Antibody Fv variants against a DUF3768 domain-containing protein

The starting design is an antibody Fv that sits across helices and an adjoining loop of its target, a DUF3768 domain-containing protein from Alphaproteobacteria. All structures and binding effects described here are computed, and none has been measured in a laboratory.

Target: MSARIAELNDLLRTTFLTGRVVFTEGIRALPDDKREAVITAVRTFSAFTEGDDPYGEHDFGAFEIEEVGTVFWKIDYYDADYQYLSPDPAEPAVTRRVLTIMLAEEY

Starting design: VH: EVQLVQSGAEVKKPGASVKVSCKASGYTFKYYLYHWVRQAPGQGLEWIGGIFGGNGLTVYRRKFQGRVTMTADTSTSTVYMELSSLRSEDTAVYYCARLSLRYYFDVWGQGTLVTVSS VL: DVQVTQSPSSLSASVGDRVTITCRSSQSLNPLLNPHGPSWYLHKPGKAPQLLIYEASKRASGVPDRFSGSGSGTDFTLTISSLQPEDFATYYCMQVVEGQITFGQGTKVEIK

Structure prediction before any mutation:
Amino acid sequence: MSARIAELNDLLRTTFLTGRVVFTEGIRALPDDKREAVITAVRTFSAFTEGDDPYGEHDFGAFEIEEVGTVFWKIDYYDADYQYLSPDPAEPAVTRRVLTIMLAEEY
Amino acid sequence: EVQLVQSGAEVKKPGASVKVSCKASGYTFKYYLYHWVRQAPGQGLEWIGGIFGGNGLTVYRRKFQGRVTMTADTSTSTVYMELSSLRSEDTAVYYCARLSLRYYFDVWGQGTLVTVSS
Amino acid sequence: DVQVTQSPSSLSASVGDRVTITCRSSQSLNPLLNPHGPSWYLHKPGKAPQLLIYEASKRASGVPDRFSGSGSGTDFTLTISSLQPEDFATYYCMQVVEGQITFGQGTKVEIK
Repeated sequence: MSARIAELNDLLRTTFLTGRVVFTEGIRALPDDKREAVITAVRTFSAFTEGDDPYGEHDFGAFEIEEVGTVFWKIDYYDADYQYLSPDPAEPAVTRRVLTIMLAEEY
Repeated sequence: EVQLVQSGAEVKKPGASVKVSCKASGYTFKYYLYHWVRQAPGQGLEWIGGIFGGNGLTVYRRKFQGRVTMTADTSTSTVYMELSSLRSEDTAVYYCARLSLRYYFDVWGQGTLVTVSS
Repeated sequence: DVQVTQSPSSLSASVGDRVTITCRSSQSLNPLLNPHGPSWYLHKPGKAPQLLIYEASKRASGVPDRFSGSGSGTDFTLTISSLQPEDFATYYCMQVVEGQITFGQGTKVEIK
């Protein structure tokens, strides 16, 4: 169950195609080269730990980018209308995933 | 220097499968998405799907789901697209293309003609 | 499904003419994947597509300044300010929207 959720989350995180991707204002304001570094770091992220990923869902991570600071990313699961939580995050047919990428101070 | 080189033309019968290769060189293969786009005679460009070089995860256009398989081999910097249950409508030039980090196609392969005829 | 419609589907023009091609999406673009809009490609028979414009208005390296892009929301344009003989080709816009990469149907620019 969580292995299936992790696979779907990894697909969104690496492709940016299987869900909605949202950059916060702090990320959007970065110079082009820093924003590209953020994108690369999200797509290649692999530092899942038991402390940050206790259920193995691969739905959150944090990393450092030089001259930018700490960046967080997270995936949330919504229903088809983006109104309520997904009834089954392991089922893409009823789930709308949102990947949010933000500066740590924007939490 | 930065390039994608595809395998040669193929002639197939209906019902068969075809596997086209696309070899990347001149950059770090595993950081990029590789996509397949085709053009049938008299038609526009049509996206088929894509694969991430770093972990091999794939996204397929729904129309091709169940008939297409994409794979990546990091050790040879090569992506493959296999299309099964071929029909005459699958006659097309198939391109591989690299999706840039800013989400446009910046490098294209030379194209591979696949002809499906009885 | 997201639909991307180009207009016109074809046109005839002479060297030196100004040409405008439009690209319209049935849904707004994902601003984070295409923060300023679509990309535009030139395609000639027997050759791979060539990038002209990315992020709605930025010229790719080596692309002449007679090519420009503009627009916002769901409506975008490619303009060729003075057609040259090498510009007779088919032009495609491409948009990235949730779960899809979608090309417009193409605009064939022919010599009059």

Numbering is sequential along each chain. The prefixes H: and L: mark the binder's heavy and light chains, and unprefixed residues belong to the target.

In CDR-H1, H:Tyr31 rests on Thr44, and H:Leu33 on Thr15 and Arg43. CDR-H2 sets H:Phe52 against Thr14 and Arg43, H:Leu57 against Asp10 and Leu11, and H:Val59 against Thr15 and Thr18. In CDR-H3, H:Tyr103 meets Phe16, while H:Arg102 forms a salt bridge with Asp32 but lies near the like charge of Arg35. CDR-L3 brings L:Glu98 to Arg20 and Tyr82 and L:Ile101 to Leu17, whose backbone hydrogen-bonds to that of L:Gly99. Each variant is built on and compared with the reference, meaning the best design so far.

L:E98Y puts an aromatic ring in place of the CDR-L3 glutamate that lies against Arg20 and hydrogen-bonds to Tyr82. The variant ranks lower and is set aside. It has no reliable modelled placement, so the cause is uncertain, but tyrosine may be too bulky beside this target loop.

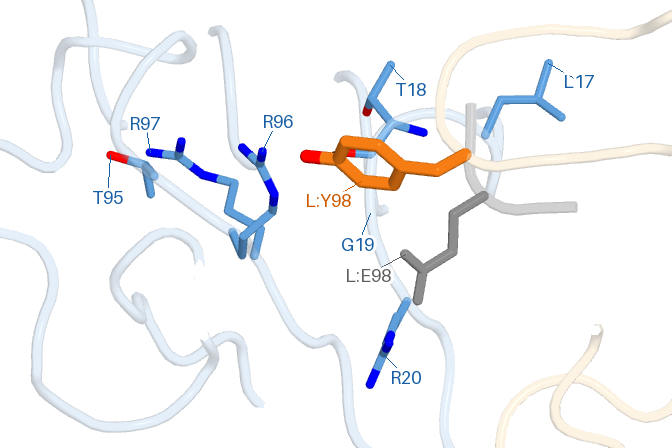
L:E98Y is shown near target Leu17, Thr18, Gly19 and Arg20, with the old side chain gray, the new one orange and target residues blue. Each close-up shows one of several predicted models, with close polar atoms joined by dashes; only those that persist from model to model count as bonds in the text.

H:Y32D changes a CDR-H1 tyrosine that makes no consistent contact with the target. Predicted binding is reduced, and the tyrosine stays. The modelled complex is uncertain, and no direct contact explains the loss. The ring may support the loop that presents neighbouring H:Leu33, a job a small charged residue would do poorly.

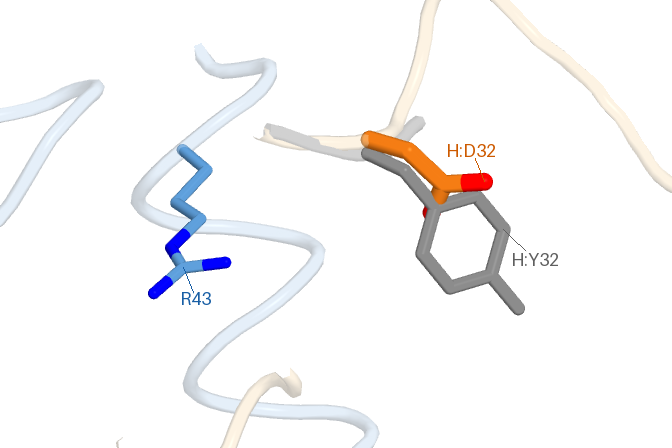
H:Y32D is shown with target Arg43.

The next variant pairs H:L33I with L:L32N. The heavy-chain leucine sits against Thr15 and Arg43, while the light-chain one, in CDR-L1, only grazes Val22, Phe23 and Arg28. Together the mutations are predicted to impair binding, and neither is kept. No dependable pose emerges. Branching closer to the backbone could spoil the first site, or a polar amide could suit the largely nonpolar second site poorly, but the effects cannot be separated.

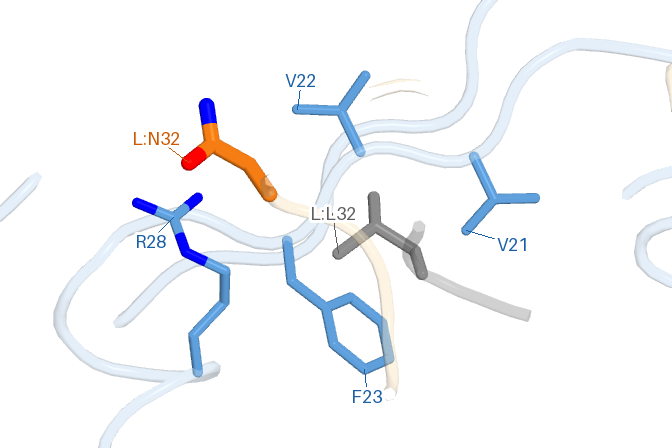
L:L32N is shown with target Val21, Val22, Phe23 and Arg28, the variant overlaid on the earlier design's pose.

H:Y31F and H:L101H also come together, removing the hydroxyl from the tyrosine on Thr44 and replacing a CDR-H3 leucine that brushes Glu36, Ile39, Thr40 and Arg43. The pair is predicted to be harmful and is dropped. The variant cannot be placed with confidence. A rigid, polar imidazole may fit poorly along this helix, though either mutation could be responsible.

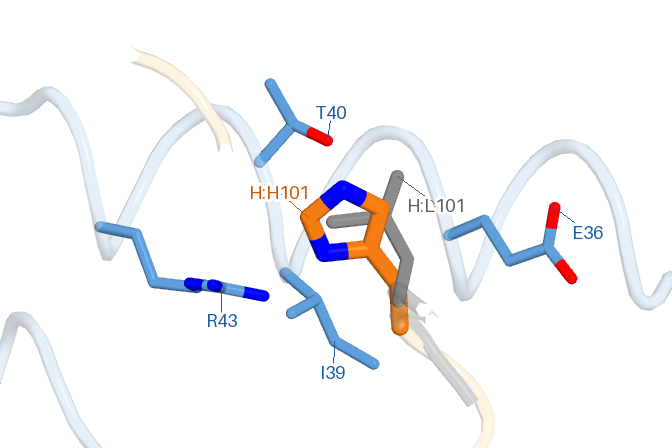
H:L101H is shown with target Glu36, Ile39, Thr40 and Arg43, the variant overlaid on the earlier design's pose.

H:Y103F takes the hydroxyl off the CDR-H3 ring that meets Phe16. Predicted binding is improved, and the variant becomes the reference. Phenylalanine keeps the contact with Phe16. A hydroxyl is costly to bury without a hydrogen-bond partner, so a purely nonpolar ring probably suits this spot better.

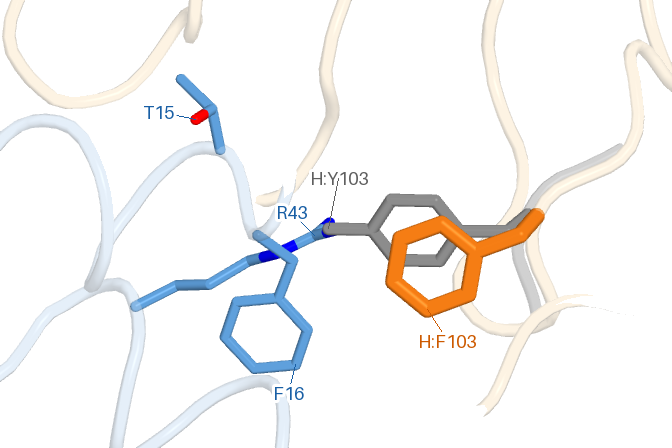
H:Y103F is shown with target Thr15, Phe16 and Arg43.

H:L101R places a long, positive side chain where the CDR-H3 leucine now rests against Glu36. It is predicted to be severely damaging, so leucine remains. The model offers no trustworthy arrangement of the complex. Although arginine could in principle pair with Glu36, Arg43 is also nearby, and the space along the helix may favor a compact nonpolar residue.

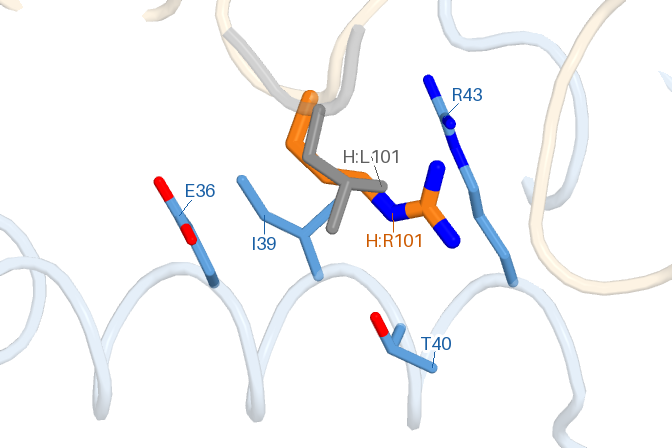
H:L101R is shown with target Glu36, Ile39, Thr40 and Arg43, the variant overlaid on the earlier design's pose.

H:Y31N exchanges the CDR-H1 tyrosine, which touches Thr40 and Thr44 in the reference, for a small amide. This variant ranks higher and is carried forward. Asparagine keeps the Thr40 contact and gives up Thr44, so the contacts alone do not explain the gain. A small polar residue may sit more comfortably than a large ring beside these threonines.

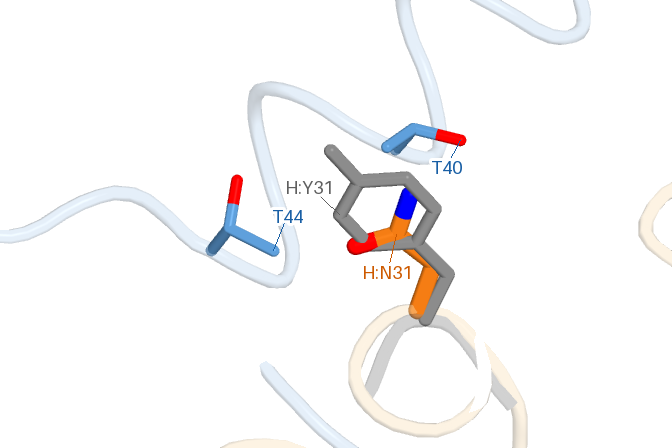
H:Y31N is shown with target Thr40 and Thr44.

L:E98D shortens the CDR-L3 acid by a methylene. In the reference, the glutamate lies against Gly19 and Arg20, forms a salt bridge with Arg20 and hydrogen-bonds to Tyr82. Predicted binding is sharply reduced, and glutamate is retained. Aspartate only skims Leu17, Arg20 and Tyr82. It seems to hold its charge too near the backbone to pair well, while also losing the packing on Gly19.

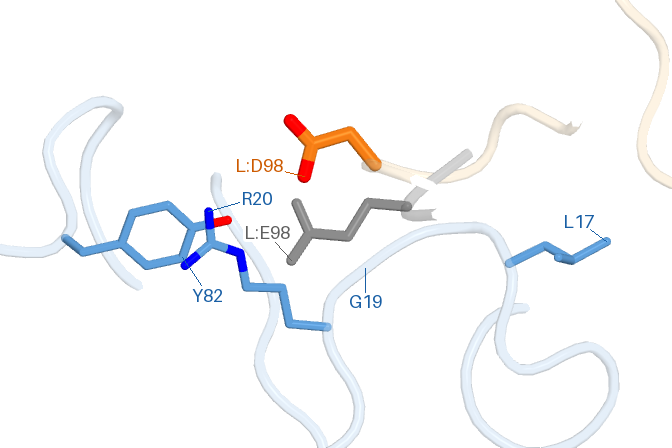
L:E98D is shown with target Leu17, Gly19, Arg20 and Tyr82.

H:N55H alters a CDR-H2 asparagine in marginal contact with Thr14. The variant ranks far lower and is discarded. Its placement is unreliable, and so slight a contact hardly accounts for the loss. Asparagine flanked by glycines often supports a tight turn, so histidine may distort the loop or crowd Thr14.

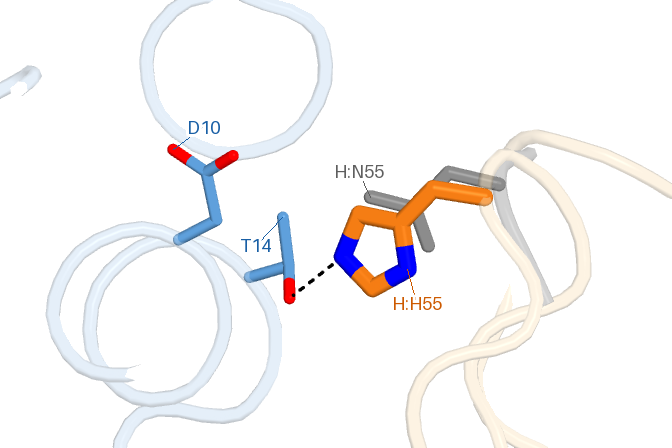
H:N55H is shown with target Asp10 and Thr14.

H:L33Q changes only the CDR-H1 leucine that sits against Thr15 and Arg43. It is predicted to impair binding greatly, and the reference stands. No convincing pose is found. Taken with the earlier pair containing isoleucine, this suggests that the site prefers a nonpolar side chain, and possibly leucine's particular shape.

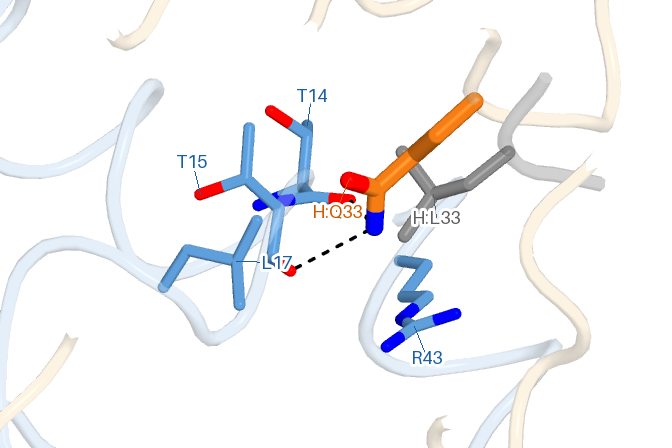
H:L33Q is shown with target Thr14, Thr15, Leu17 and Arg43.

H:F52W enlarges the CDR-H2 ring lying among Thr14, Arg43 and Thr44. The mutation is predicted to be very harmful and is not kept. The new contacts cannot be read with confidence. Phenylalanine bridges two helical stretches of the target here, and the space between them probably cannot take an indole.

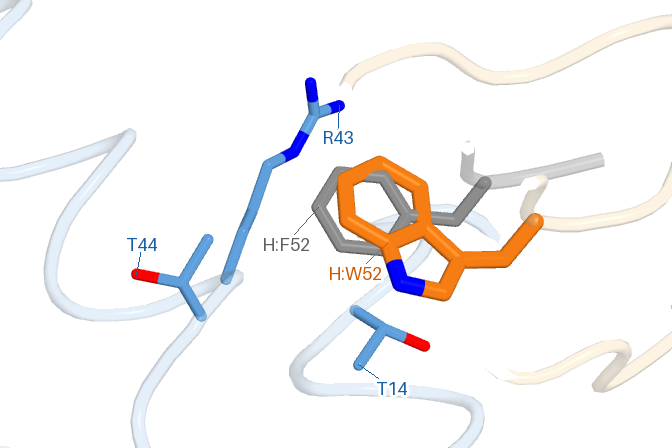
H:F52W is shown with target Thr14, Arg43 and Thr44.

H:L57I moves the branch point of the CDR-H2 side chain that covers Asp10 and Leu11. The variant ranks far below the reference, which keeps its leucine. Isoleucine still touches both residues and also reaches Thr14, so the contacts do not explain the result. Branching next to the backbone may strain the local conformation.

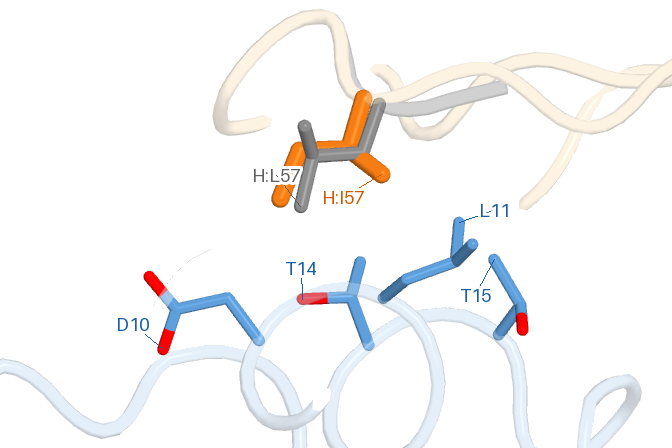
H:L57I is shown with target Asp10, Leu11, Thr14 and Thr15.

H:T58A trims the adjacent threonine, which has only a glancing contact with Leu11. The mutation is predicted to be advantageous and joins the reference. Alanine is no more engaged than threonine was, but neighbouring H:Val59 now packs against Leu11. The benefit may be indirect, with the smaller residue letting this stretch settle closer to the target.

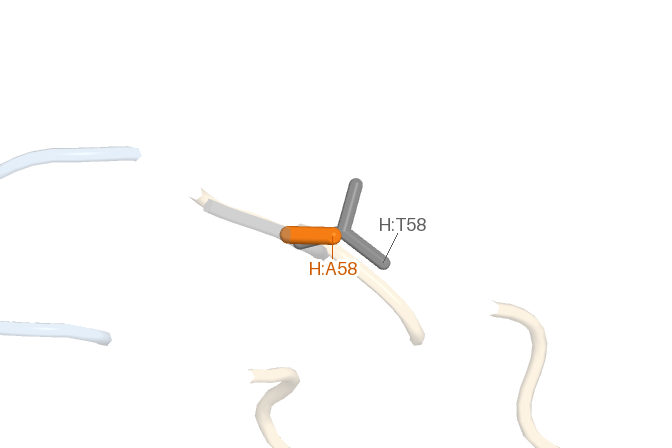
H:T58A is shown with no target residue near enough to be drawn.

L:P35L and L:H36Y replace adjacent CDR-L1 residues, neither of which touches the target consistently. The pair is predicted to improve binding, and both are carried forward. L:Leu35 lies against Phe23, Arg28 and Arg35, while L:Tyr36 meets Phe23 and hydrogen-bonds to Arg35. Elsewhere, H:Asn55 gains a hydrogen bond to Thr14 and L:Pro31 reaches Arg20, although L:Leu33 loses contact with Val21. Covering Phe23 is a likely source of the gain, but neither mutation can be credited alone.

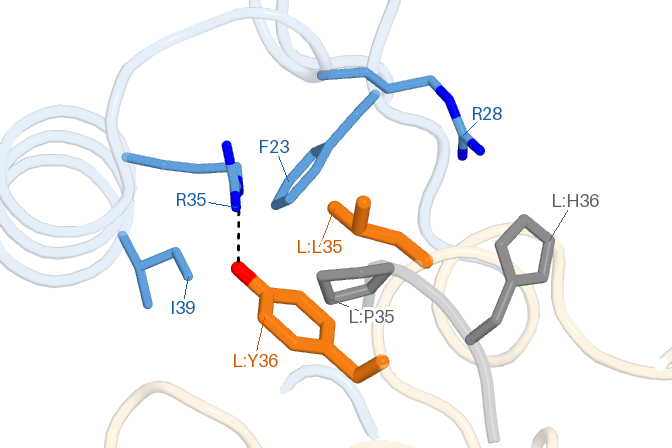
L:P35L and L:H36Y are shown with target Phe23, Arg28, Arg35 and Ile39.

L:Y36M substitutes a flexible nonpolar chain for the tyrosine that touches Phe23 and hydrogen-bonds to Arg35. Predicted binding is reduced, so tyrosine stays. Methionine makes no lasting contact with the target. Hydrophobicity alone appears insufficient, and the rigid ring, its hydroxyl or both probably matter.

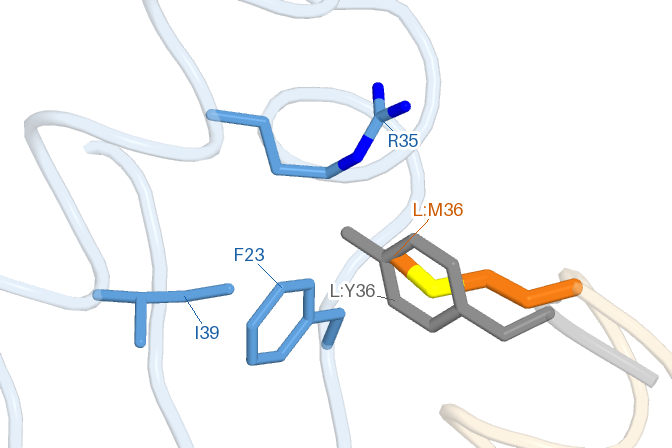
L:Y36M is shown with target Phe23, Arg35 and Ile39.

H:L57H brings a polar ring to the CDR-H2 position where leucine now spans Asp10, Leu11 and Thr14. This variant ranks lower and is not adopted. Histidine keeps Asp10 and Leu11 and hydrogen-bonds to Thr14, but H:Asn55 loses its own bond to Thr14 and H:Phe52 loses contact with Thr44. The new hydrogen bond seems merely to displace an existing one while disturbing nearby packing.

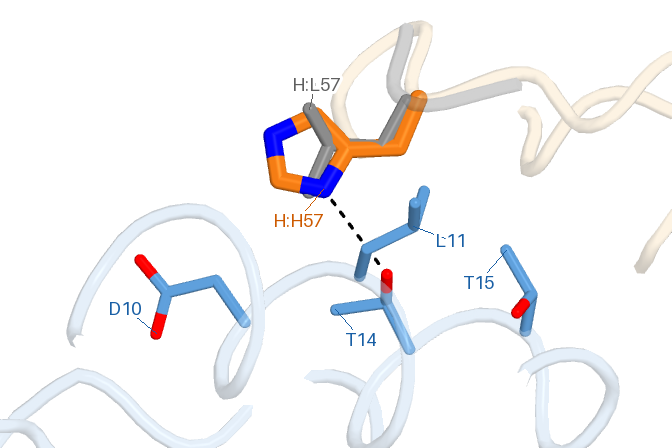
H:L57H is shown with target Asp10, Leu11, Thr14 and Thr15.

L:E98T puts a small neutral residue in place of the glutamate, which at this stage rests on Gly19 and forms a salt bridge with Arg20. Predicted binding is essentially unchanged, and the reference keeps glutamate. Threonine preserves the Gly19 contact without the salt bridge. Fit against the loop therefore appears to matter more than charge, consistent with the results for aspartate and tyrosine.

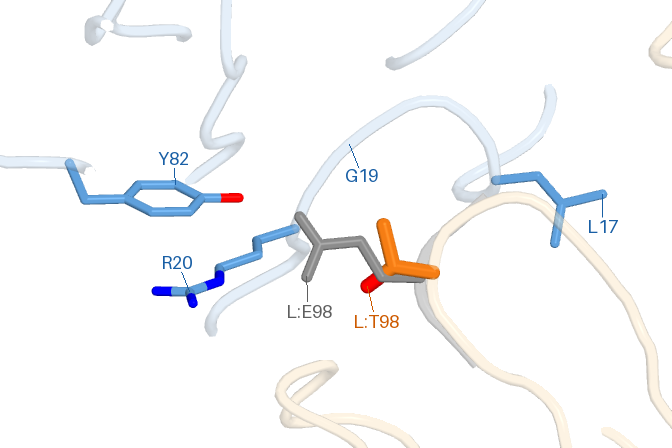
L:E98T is shown with target Leu17, Gly19, Arg20 and Tyr82.

L:Y36D introduces a short acid where tyrosine contacts Phe23 and hydrogen-bonds to Arg35. It is predicted to be damaging and is left out. Aspartate finds no stable partner on the target. H:Arg102 also loses its packing on Asp32 and its salt bridge with Glu36 and comes near the positive Arg35, while L:Pro31 parts from Arg20. Aspartate is probably too short to reach Arg35, and losing the ring may let the surrounding interface shift.

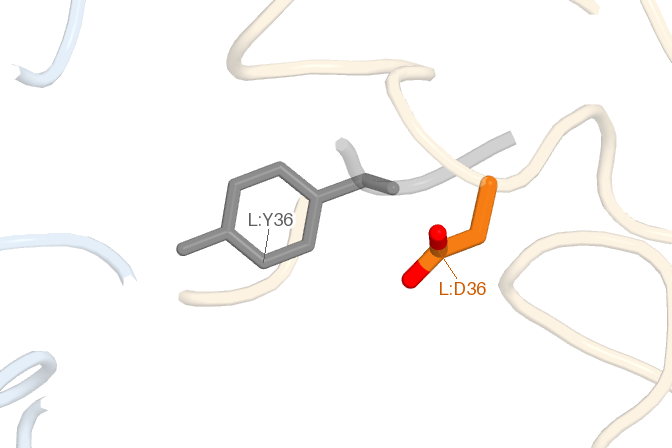
L:Y36D is shown with the old binder overlaid on the new pose and no target residue near enough to be drawn.

The best design overall carries H:Y31N, H:T58A, H:Y103F, L:P35L and L:H36Y. It ranks far higher than the starting design, and its interface is predicted with confidence.

Final design: VH: EVQLVQSGAEVKKPGASVKVSCKASGYTFKNYLYHWVRQAPGQGLEWIGGIFGGNGLAVYRRKFQGRVTMTADTSTSTVYMELSSLRSEDTAVYYCARLSLRFYFDVWGQGTLVTVSS VL: DVQVTQSPSSLSASVGDRVTITCRSSQSLNPLLNLYGPSWYLHKPGKAPQLLIYEASKRASGVPDRFSGSGSGTDFTLTISSLQPEDFATYYCMQVVEGQITFGQGTKVEIK

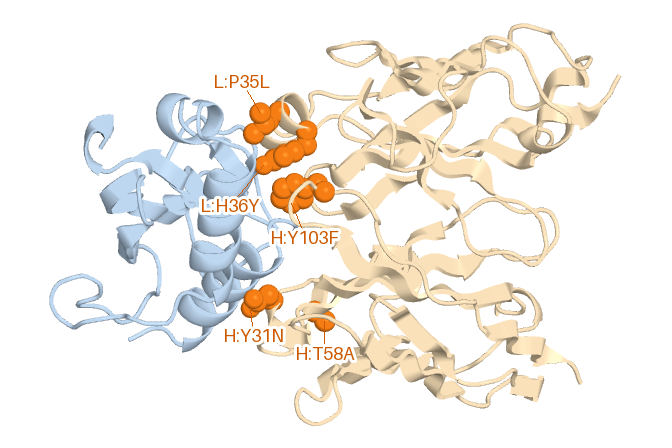
The whole final complex is shown with the target pale blue, the binder pale orange and the side chains that differ from the start as orange spheres.

Against this target, the predictions favor closely fitted nonpolar side chains on the heavy chain. H:Leu33 and H:Phe52 lie between Arg43 and the Thr14 and Thr15 pair, H:Leu57 and H:Val59 cover the surface around Leu11, H:Leu101 rests on Glu36, and H:Phe103 meets Phe16 and Ile39. On the light chain they favor covering Phe23 with L:Leu35 and L:Tyr36, the tyrosine also bonding to Arg35, while L:Pro31 and L:Leu32 line the same strand. Smaller residues are preferred at H:Asn31 and H:Ala58.

The modelled polar contacts include H:Asn55 with Thr14, H:Arg102 with Asp32 and Glu36, and the L:Gly99 backbone with Leu17, although no variant tests that arginine or glycine directly. L:Glu98 can give way to threonine, but aspartate and tyrosine are disfavored there. The predictions also argue against polar or charged replacements for the heavy chain's contact leucines, larger residues at H:Phe52 or H:Asn55, and loss of the ring at H:Tyr32 or L:Tyr36. They favor exact shape over chemical resemblance, since even isoleucine in place of H:Leu57 carries a large predicted cost.